# Substitutions in a minibinder against a zinc-ribbon 15 protein

One leucine, set in a helix and met by a cluster of binder side chains, marks this site on a zinc-ribbon 15 domain-containing protein from Roseobacteraceae. All structures and binding effects described here are computed predictions, not laboratory measurements.

Target sequence: MSENKDEQDGHSKDYSKRVPLERGVELSNFLNERAGGQENDTCPVCNDSRNVVLDTEYAIPIGQTEPLIGLGGYAPAYATACVNCGYMRFFSKNMLDKLLADSKKSDDSKVVD

Starting minibinder, 63 residues: SANFSVEEIIRLVKQYAKERGDEEMLETIERYERESRGMSPEERRRFWRRVAAFAFGSDFLLL

Modelled complex:
Amino acid sequence: MSENKDEQDGHSKDYSKRVPLERGVELSNFLNERAGGQENDTCPVCNDSRNVVLDTEYAIPIGQTEPLIGLGGYAPAYATACVNCGYMRFFSKNMLDKLLADSKKSDDSKVVD
Amino acid sequence: SANFSVEEIIRLVKQYAKERGDEEMLETIERYERESRGMSPEERRRFWRRVAAFAFGSDFLLL
């Protein structure tokens, strides 16, 4: 165990931003449905259809200044990983959040009678 | 994770949420527990494995 007592009062910082549980499950279901079902949501490397939504938001750097990490902007992203081979896919958080909100409007069936 | 029953998964995820003091996560887990009772046994197992894989990440996939 790496913690030797109270010397870890900020040195083992975790800067990752977590995806809430409900969001993660929603994303998993949504991505499967948009592919036409789980069997059609296949990994581009190994063709396995089992993917897991990761619980960390990723930050995709935007800009051209390679040696200046952290000085440019970033695009927030969700990610999935293939259970069989580990290949990761990244999705725009801003776009998926909007698409999820639109999908919930359709599911509420407010035109039913 | 392949060896965990649905009941064990639920217990572990609840314990994890309680240890972190994450009331929102715990409320979600409790709602999922009630809602998932209407699923077939196979659907329920798949659902709770998906929840555990999300909560514990790649470590769950290796367990």
């Amino acid at each position: 165990m790496s913690e030797n007592k109270d010397e870890q009062d900020g040195h083992s910082k975790d800067y990752s931003k977590r995806v809430p549980l409900e969001r993660g499950v929603e994303l998993s279901n949504f991505l499967n449905e948009r592919a036409g079902g789980q069997e059609n949501d296949t990994c581009p490397v190994c063709n396995d259809s089992r993917n897991v939504v990761l619980d960390t938001e990723y930050a995709i750097p935007i800009g051209q200044t390679e040696p200046l990490i952290g000085l440019g902007g970033y695009a927030p992203a969700y990610a999935t990983a293939c259970v069989n081979c580990g290949y990761m896919r990244f999705f725009s958080k801003n776009m998926l959040d909007k698409l999820l909100a639109d999908s919930k409007k359709s599911d509420d069936s407010k035109v039913v009678d | 994770s392949a060896n965990f029953s649905v009941e064990e998964i639920i217990r572990l995820v609840k314990q994890y949420a309680k240890e972190r003091g994450d009331e929102e996560m715990l409320e979600t887990i409790e709602r999922y527990e009630r809602e998932s009772r209407g699923m077939s046994p196979e659907e329920r197992r798949r659902f709770w494995r998906r929840v555990a894989a999300f909560a514990f990440g790649s470590d769950f996939l290796l367990l």

That leucine is the target's Leu21, surrounded by binder Met25, Thr28, Ile29 and Tyr32 from helix 2, and Val51 and Phe54 from helix 3. Each variant is made from, and compared with, the current lead, initially the starting design.

## A53N + F54S

With A53N + F54S in helix 3, computed binding goes down. In the lead, Ala53 rests on target Val52, while Phe54 lies against target Val19, Pro20, Leu21, Gly24, Val53, Leu54 and Asp55. The variant cannot be placed reliably; polar side chains probably suit this largely nonpolar patch less well.

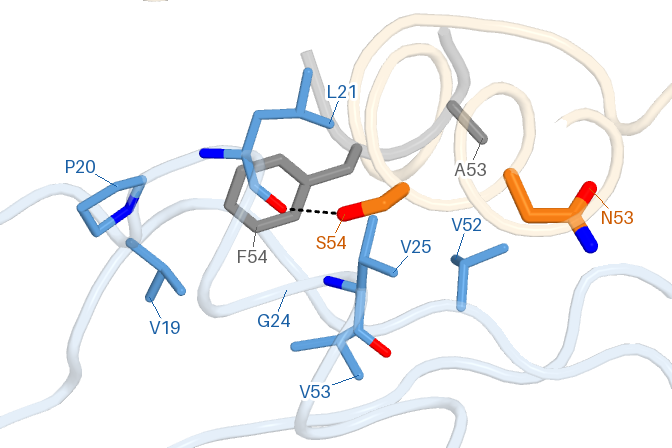
A53N + F54S near target Val19, Leu21 and Val52, with old side chains gray, new ones orange and target residues blue. The close-ups each come from a single predicted structure, whose polar contacts are dashed; the text goes by what most predictions agree on, which may be fewer bonds.

## T28W

T28W in helix 2 brings a large predicted loss. Thr28 fits against target Leu21 and Glu22, whereas the tryptophan variant has no dependable binding geometry. The bulky indole may simply lack room.

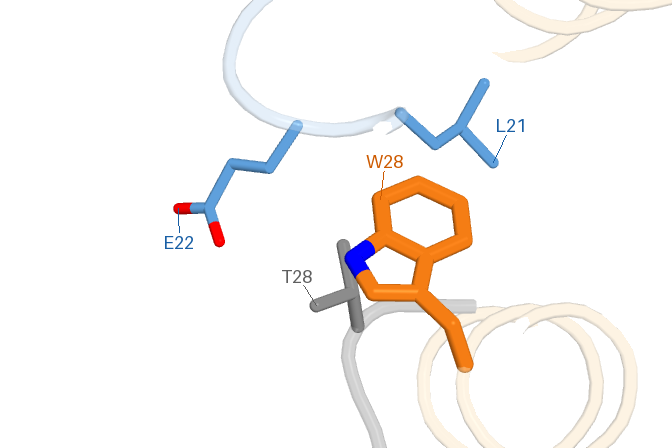
T28W beside target Leu21 and Glu22.

## R50K + V51L + A53R

The helix 3 variant R50K + V51L + A53R is a far poorer predicted binder. The lead's Arg50 hydrogen-bonds to target Ser28, Asn29 and Asn32, while Val51 and Ala53 touch target Leu21 and Val52, respectively. The new arrangement is uncertain, and no single substitution can be blamed.

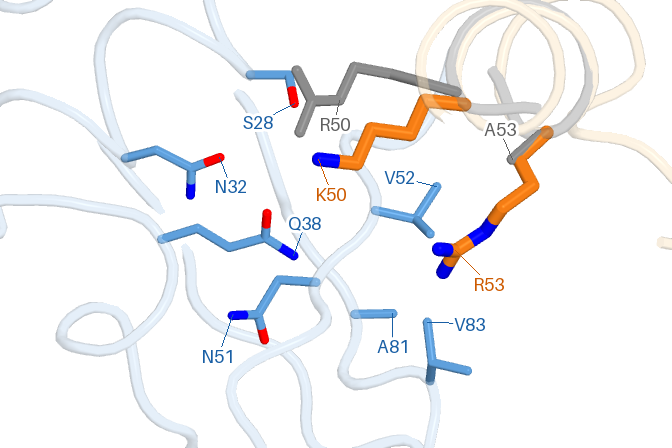
R50K + A53R overlaid on the lead's pose, near target Ser28, Asn32 and Val52.

## R31I

Computed binding drops sharply with R31I in helix 2. Arg31 forms a salt bridge with target Glu22, which uncharged isoleucine cannot do. The variant finds no convincing position, suggesting that this charge pair helps anchor the helix.

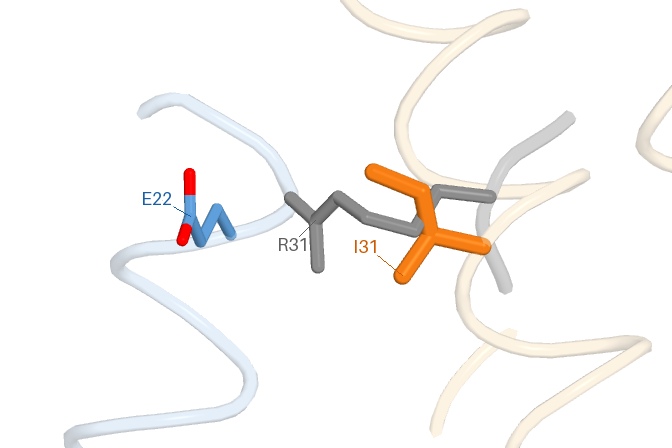
R31I opposite target Glu22.

## L61Y

L61Y in helix 4 brings a large predicted gain and becomes the current lead. Leucine contacts target Val52 and Val83; tyrosine keeps Val83 and trades Val52 for the target's Arg50. Its longer, flat side chain plausibly offers that arginine a better surface to lie against. Elsewhere, the binder's own Arg50 adds a hydrogen bond to the backbone of target Ser28.

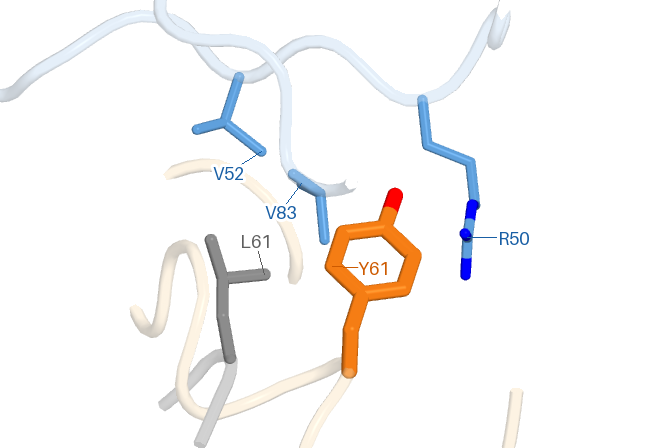
L61Y among target Arg50, Val52 and Val83.

## I29M + F54E

I29M + F54E is predicted to bind far worse. Both original residues touch target Leu21, and the variant's placement is unresolved. Burying a carboxylate in the Phe54 patch is a likely cost, although the methionine may contribute.

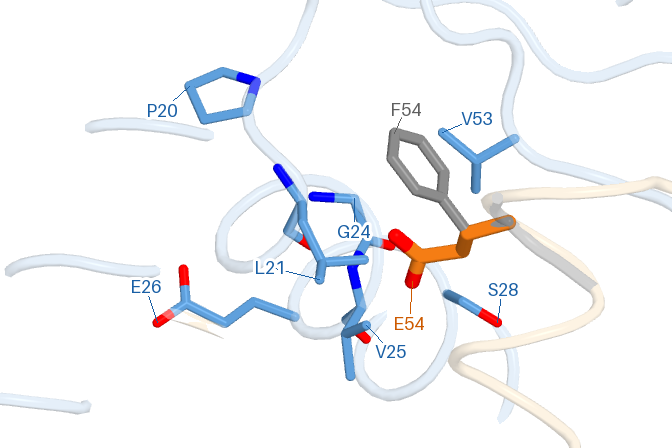
F54E superimposed on the lead's pose, near target Pro20, Leu21 and Gly24.

## F4L + S58A + L62N

The predicted effect of F4L + S58A + L62N is positive, and all three are carried forward. Loop position 4 and helix 4 position 62 have no persistent target contact before or after. Ala58, also in helix 4, newly grazes target Val52. So small a difference does not clearly explain the gain.

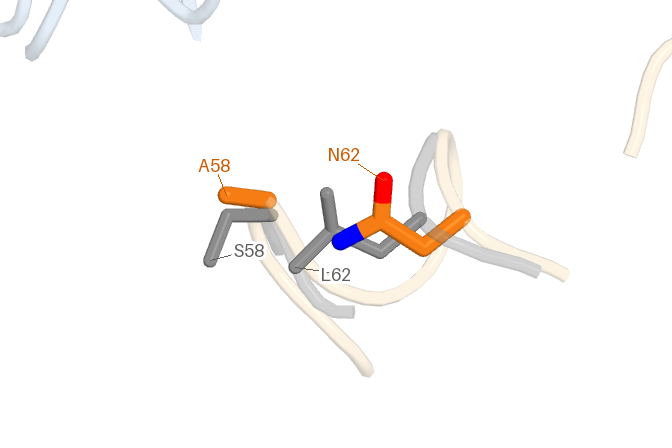
S58A + L62N, with no target residue near enough to draw.

## R20E + A55V

R20E + A55V gives a better predicted binder, which takes over as the current lead. In helix 1, Arg20 sits close to the like-charged target Arg18; glutamate removes that pairing without forming a lasting contact. In helix 3, Val55 brushes target Leu21, where alanine had no regular partner. Reduced repulsion, extra nonpolar surface or both could be responsible.

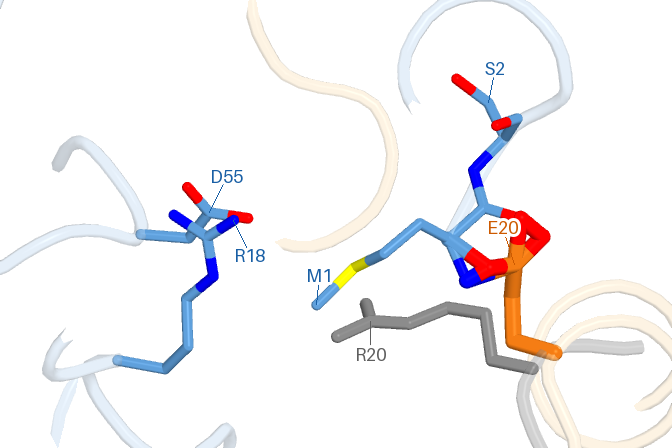
R20E with target Arg18 and Asp55.

## E20R + R50A

Computed binding goes down with E20R + R50A. The positive charge returns beside target Arg18. Meanwhile, alanine gives up binder Arg50's hydrogen bonds to target Ser28 and Asn32, and only skims Val25 and Asn29, against which arginine had packed. Either change could hurt.

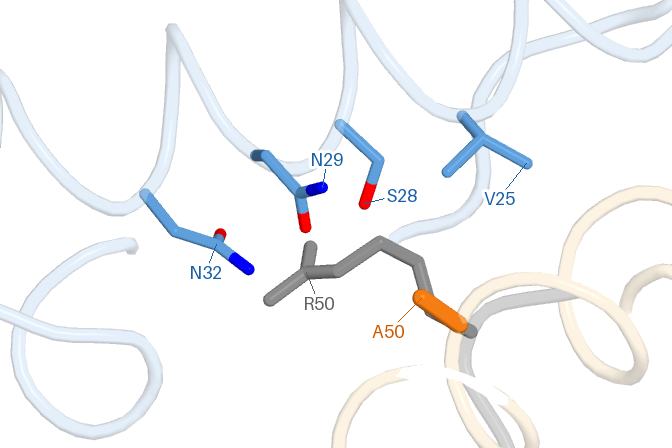
R50A facing target Val25, Ser28, Asn29 and Asn32.

## Y61V

Y61V produces a predicted loss. Valine still meets target Val83 but loses target Arg50, supporting the idea that tyrosine's advantage lies in spanning both.

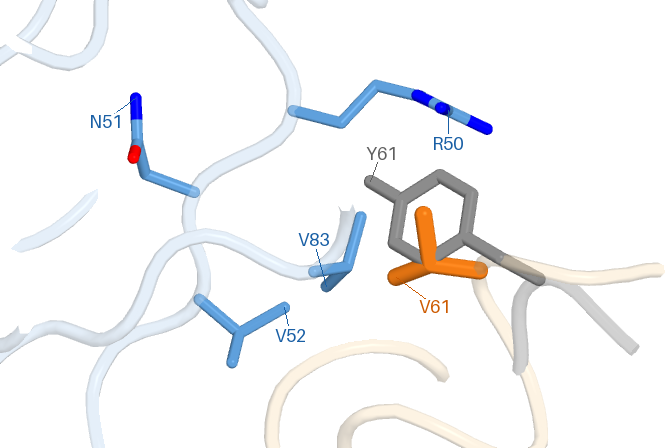
Y61V near target Arg50, Val52 and Val83.

## M25A + R50H

For M25A + R50H, the predicted effect is strongly negative. Unlike methionine, Ala25 scarcely reaches target Leu21, and binder Tyr32 also loses that leucine. His50 keeps a hydrogen bond to target Ser28, but not those to its backbone or to Asn32. New contacts from binder Phe47 and Val51 to target Val25 apparently cannot compensate.

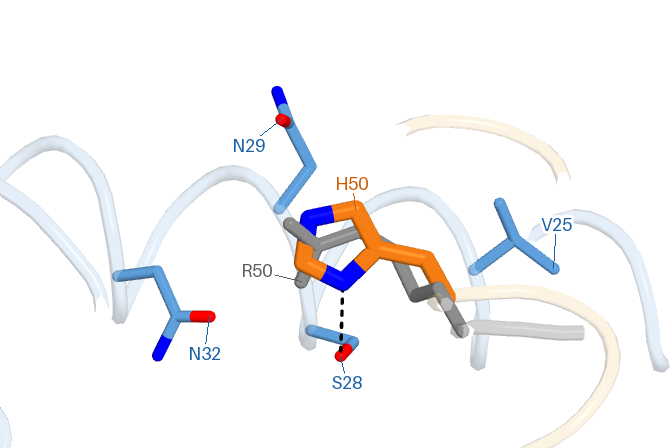
R50H alongside target Ser28, Asn29 and Asn32.

## R31H + Y32V + Y61I

R31H + Y32V + Y61I is a much poorer predicted binder. It replaces the salt-bridge partner of target Glu22, the ring covering target Leu21 and Glu22, and the ring spanning target Arg50 and Val83. Without a trustworthy model of the complex, the new contacts are unknown.

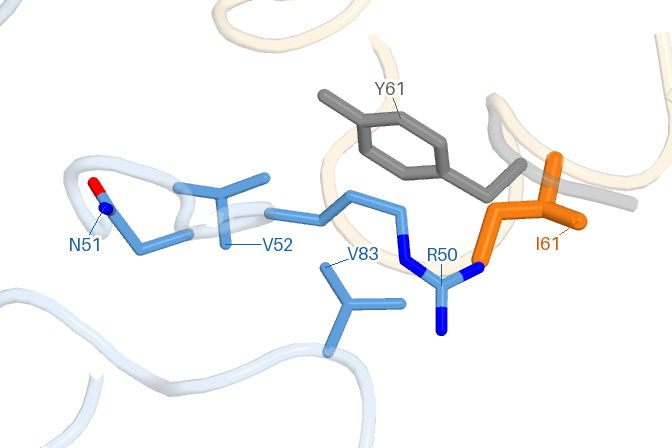
Y61I laid onto the lead's pose, near target Arg50 and Val83.

## E20A + R50K

E20A + R50K is predicted to bind worse. Position 20 stays free of stable contacts. Lys50 hydrogen-bonds to target Asn29 and Asn32 but loses the bonds to Ser28 and the packing against Val25, while binder Tyr32 leaves target Glu22. Positive charge alone seems not to replace arginine's branched head, though E20A may share the blame.

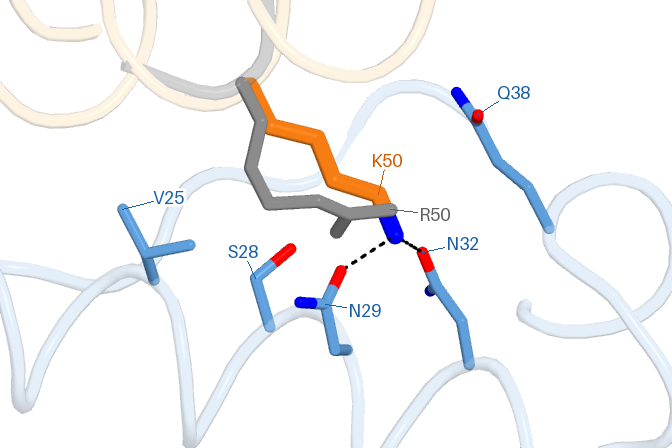
R50K near target Val25, Ser28, Asn29 and Asn32.

## E24F + T28H + A58W

Computed binding falls steeply with E24F + T28H + A58W. In the lead, Thr28 nestles against target Leu21 and Glu22, Glu24 lightly touches target Pro20, and Ala58 grazes target Val52 and Val83. The variant does not dock convincingly, perhaps because the added rings crowd the interface.

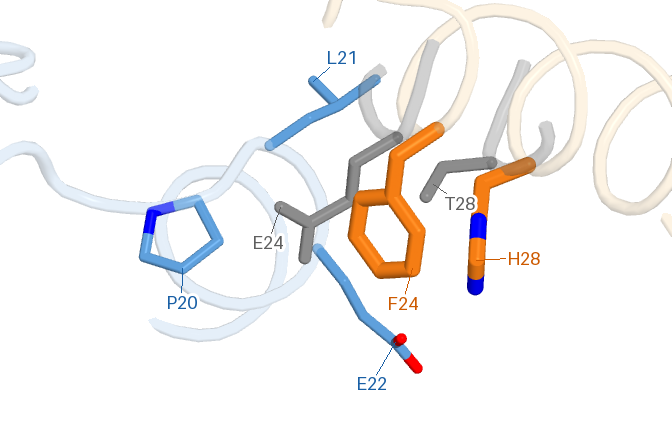
E24F + T28H overlaid on the lead's pose, by target Pro20, Leu21 and Glu22.

## F54K

F54K causes a large predicted loss. Lysine retains target Val19, Leu21 and Gly24 and adds a hydrogen bond to the Val19 backbone, while binder Val55 settles onto Leu21. However, contacts with target Pro20, Val53 and Asp55 disappear. One hydrogen bond appears a poor exchange for broad aromatic packing.

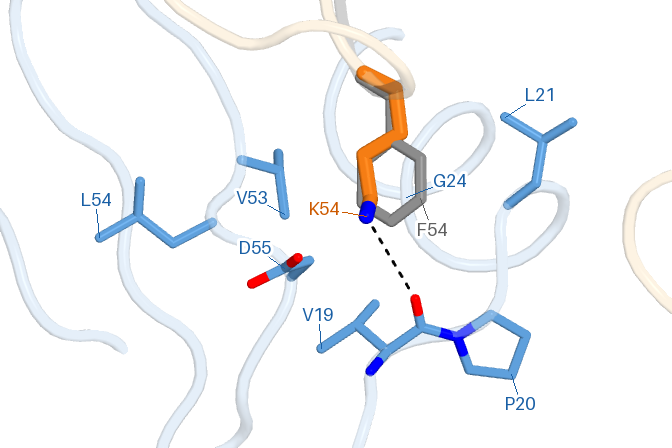
F54K amid target Val19, Pro20, Leu21, Gly24 and Val53.

## R50Y + Y61L

R50Y + Y61L is predicted to bind far worse. The binder shifts, with Tyr50 hydrogen-bonding to the backbones of target Gly24 and Val53 instead of to Ser28 and Asn32. Leu61 holds no steady contact, binder Met25 and Ile29 leave target Leu21, and Tyr32 leaves target Glu22. Binder Tyr32 and Phe47 gain target Val25, but binder Arg49 approaches the like-charged target Arg50. The new contacts seem to come at too high a price.

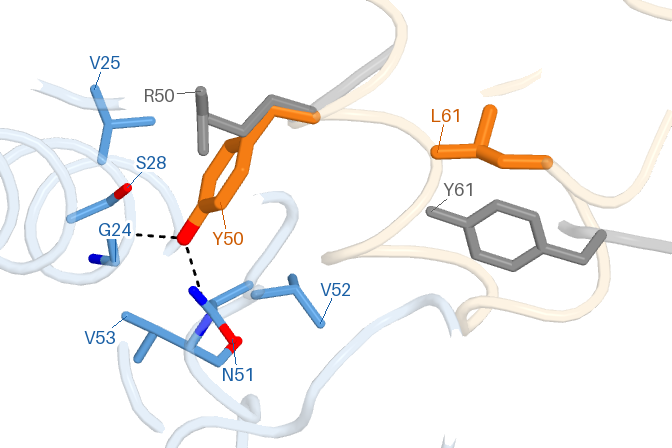
R50Y + Y61L near target Gly24, Ser28 and Val53, with the old binder laid onto the new pose.

## Y32F + R50A

The predicted effect of Y32F + R50A is negative. Phe32 preserves the packing on target Leu21 and Glu22, whereas Ala50 loses arginine's hydrogen bonds and only brushes the target helix. That makes R50A the likelier cause, even with binder Phe47 and Val51 gaining target Val25.

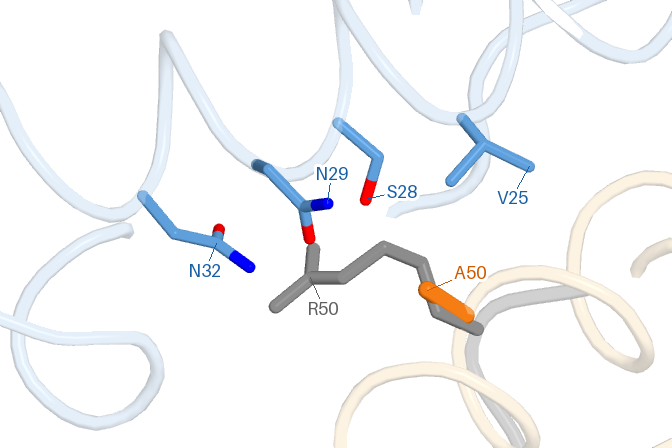
R50A across from target Val25, Ser28, Asn29 and Asn32.

## R31F + Y32T + A53F

Computed binding goes down sharply with R31F + Y32T + A53F. These substitutions remove the charge paired with target Glu22, shrink a side chain covering target Leu21, and add bulk where alanine just reaches target Val52. No reliable binding mode emerges, and their effects cannot be separated.

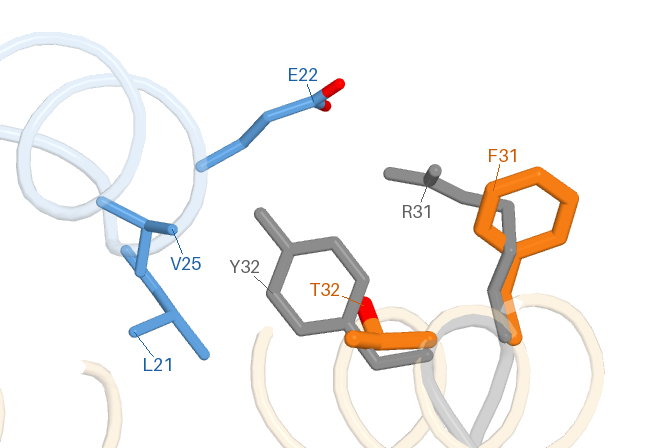
R31F + Y32T superimposed on the lead's pose, near target Leu21, Glu22 and Val25.

## The design with F4L + R20E + A55V + S58A + L61Y + L62N

The best design overall carries these six substitutions. It is a far better predicted binder than the start, with a confidently modelled interface.

Final sequence: SANLSVEEIIRLVKQYAKEEGDEEMLETIERYERESRGMSPEERRRFWRRVAAFVFGADFYNL

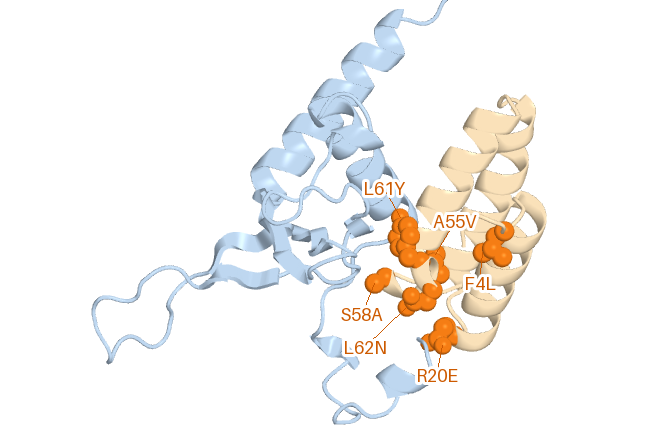
The final complex, with the target pale blue, the binder pale orange and side chains that differ from the start as orange spheres.

## What this target wants from a binder

The predictions favor a largely nonpolar cradle for target Leu21, built from binder Met25, Thr28, Ile29, Tyr32, Val51 and Phe54. Within it, they prefer a compact residue at 28 and an aromatic ring at 54. Around it, they favor Arg31 to pair with target Glu22, and Tyr61 to span target Arg50 and Val83. Binder Arg50, hydrogen-bonded to target Ser28 and Asn32, also looks important: every variant replacing it is predicted to bind worse, although each carries other substitutions.

The predictions argue against bulk at binder position 28, polar or charged residues at 54, and smaller aliphatic residues at 61. More tentatively, since these changes never appear alone, they also argue against enlarging Ala53 or placing a positive charge at position 20, beside target Arg18.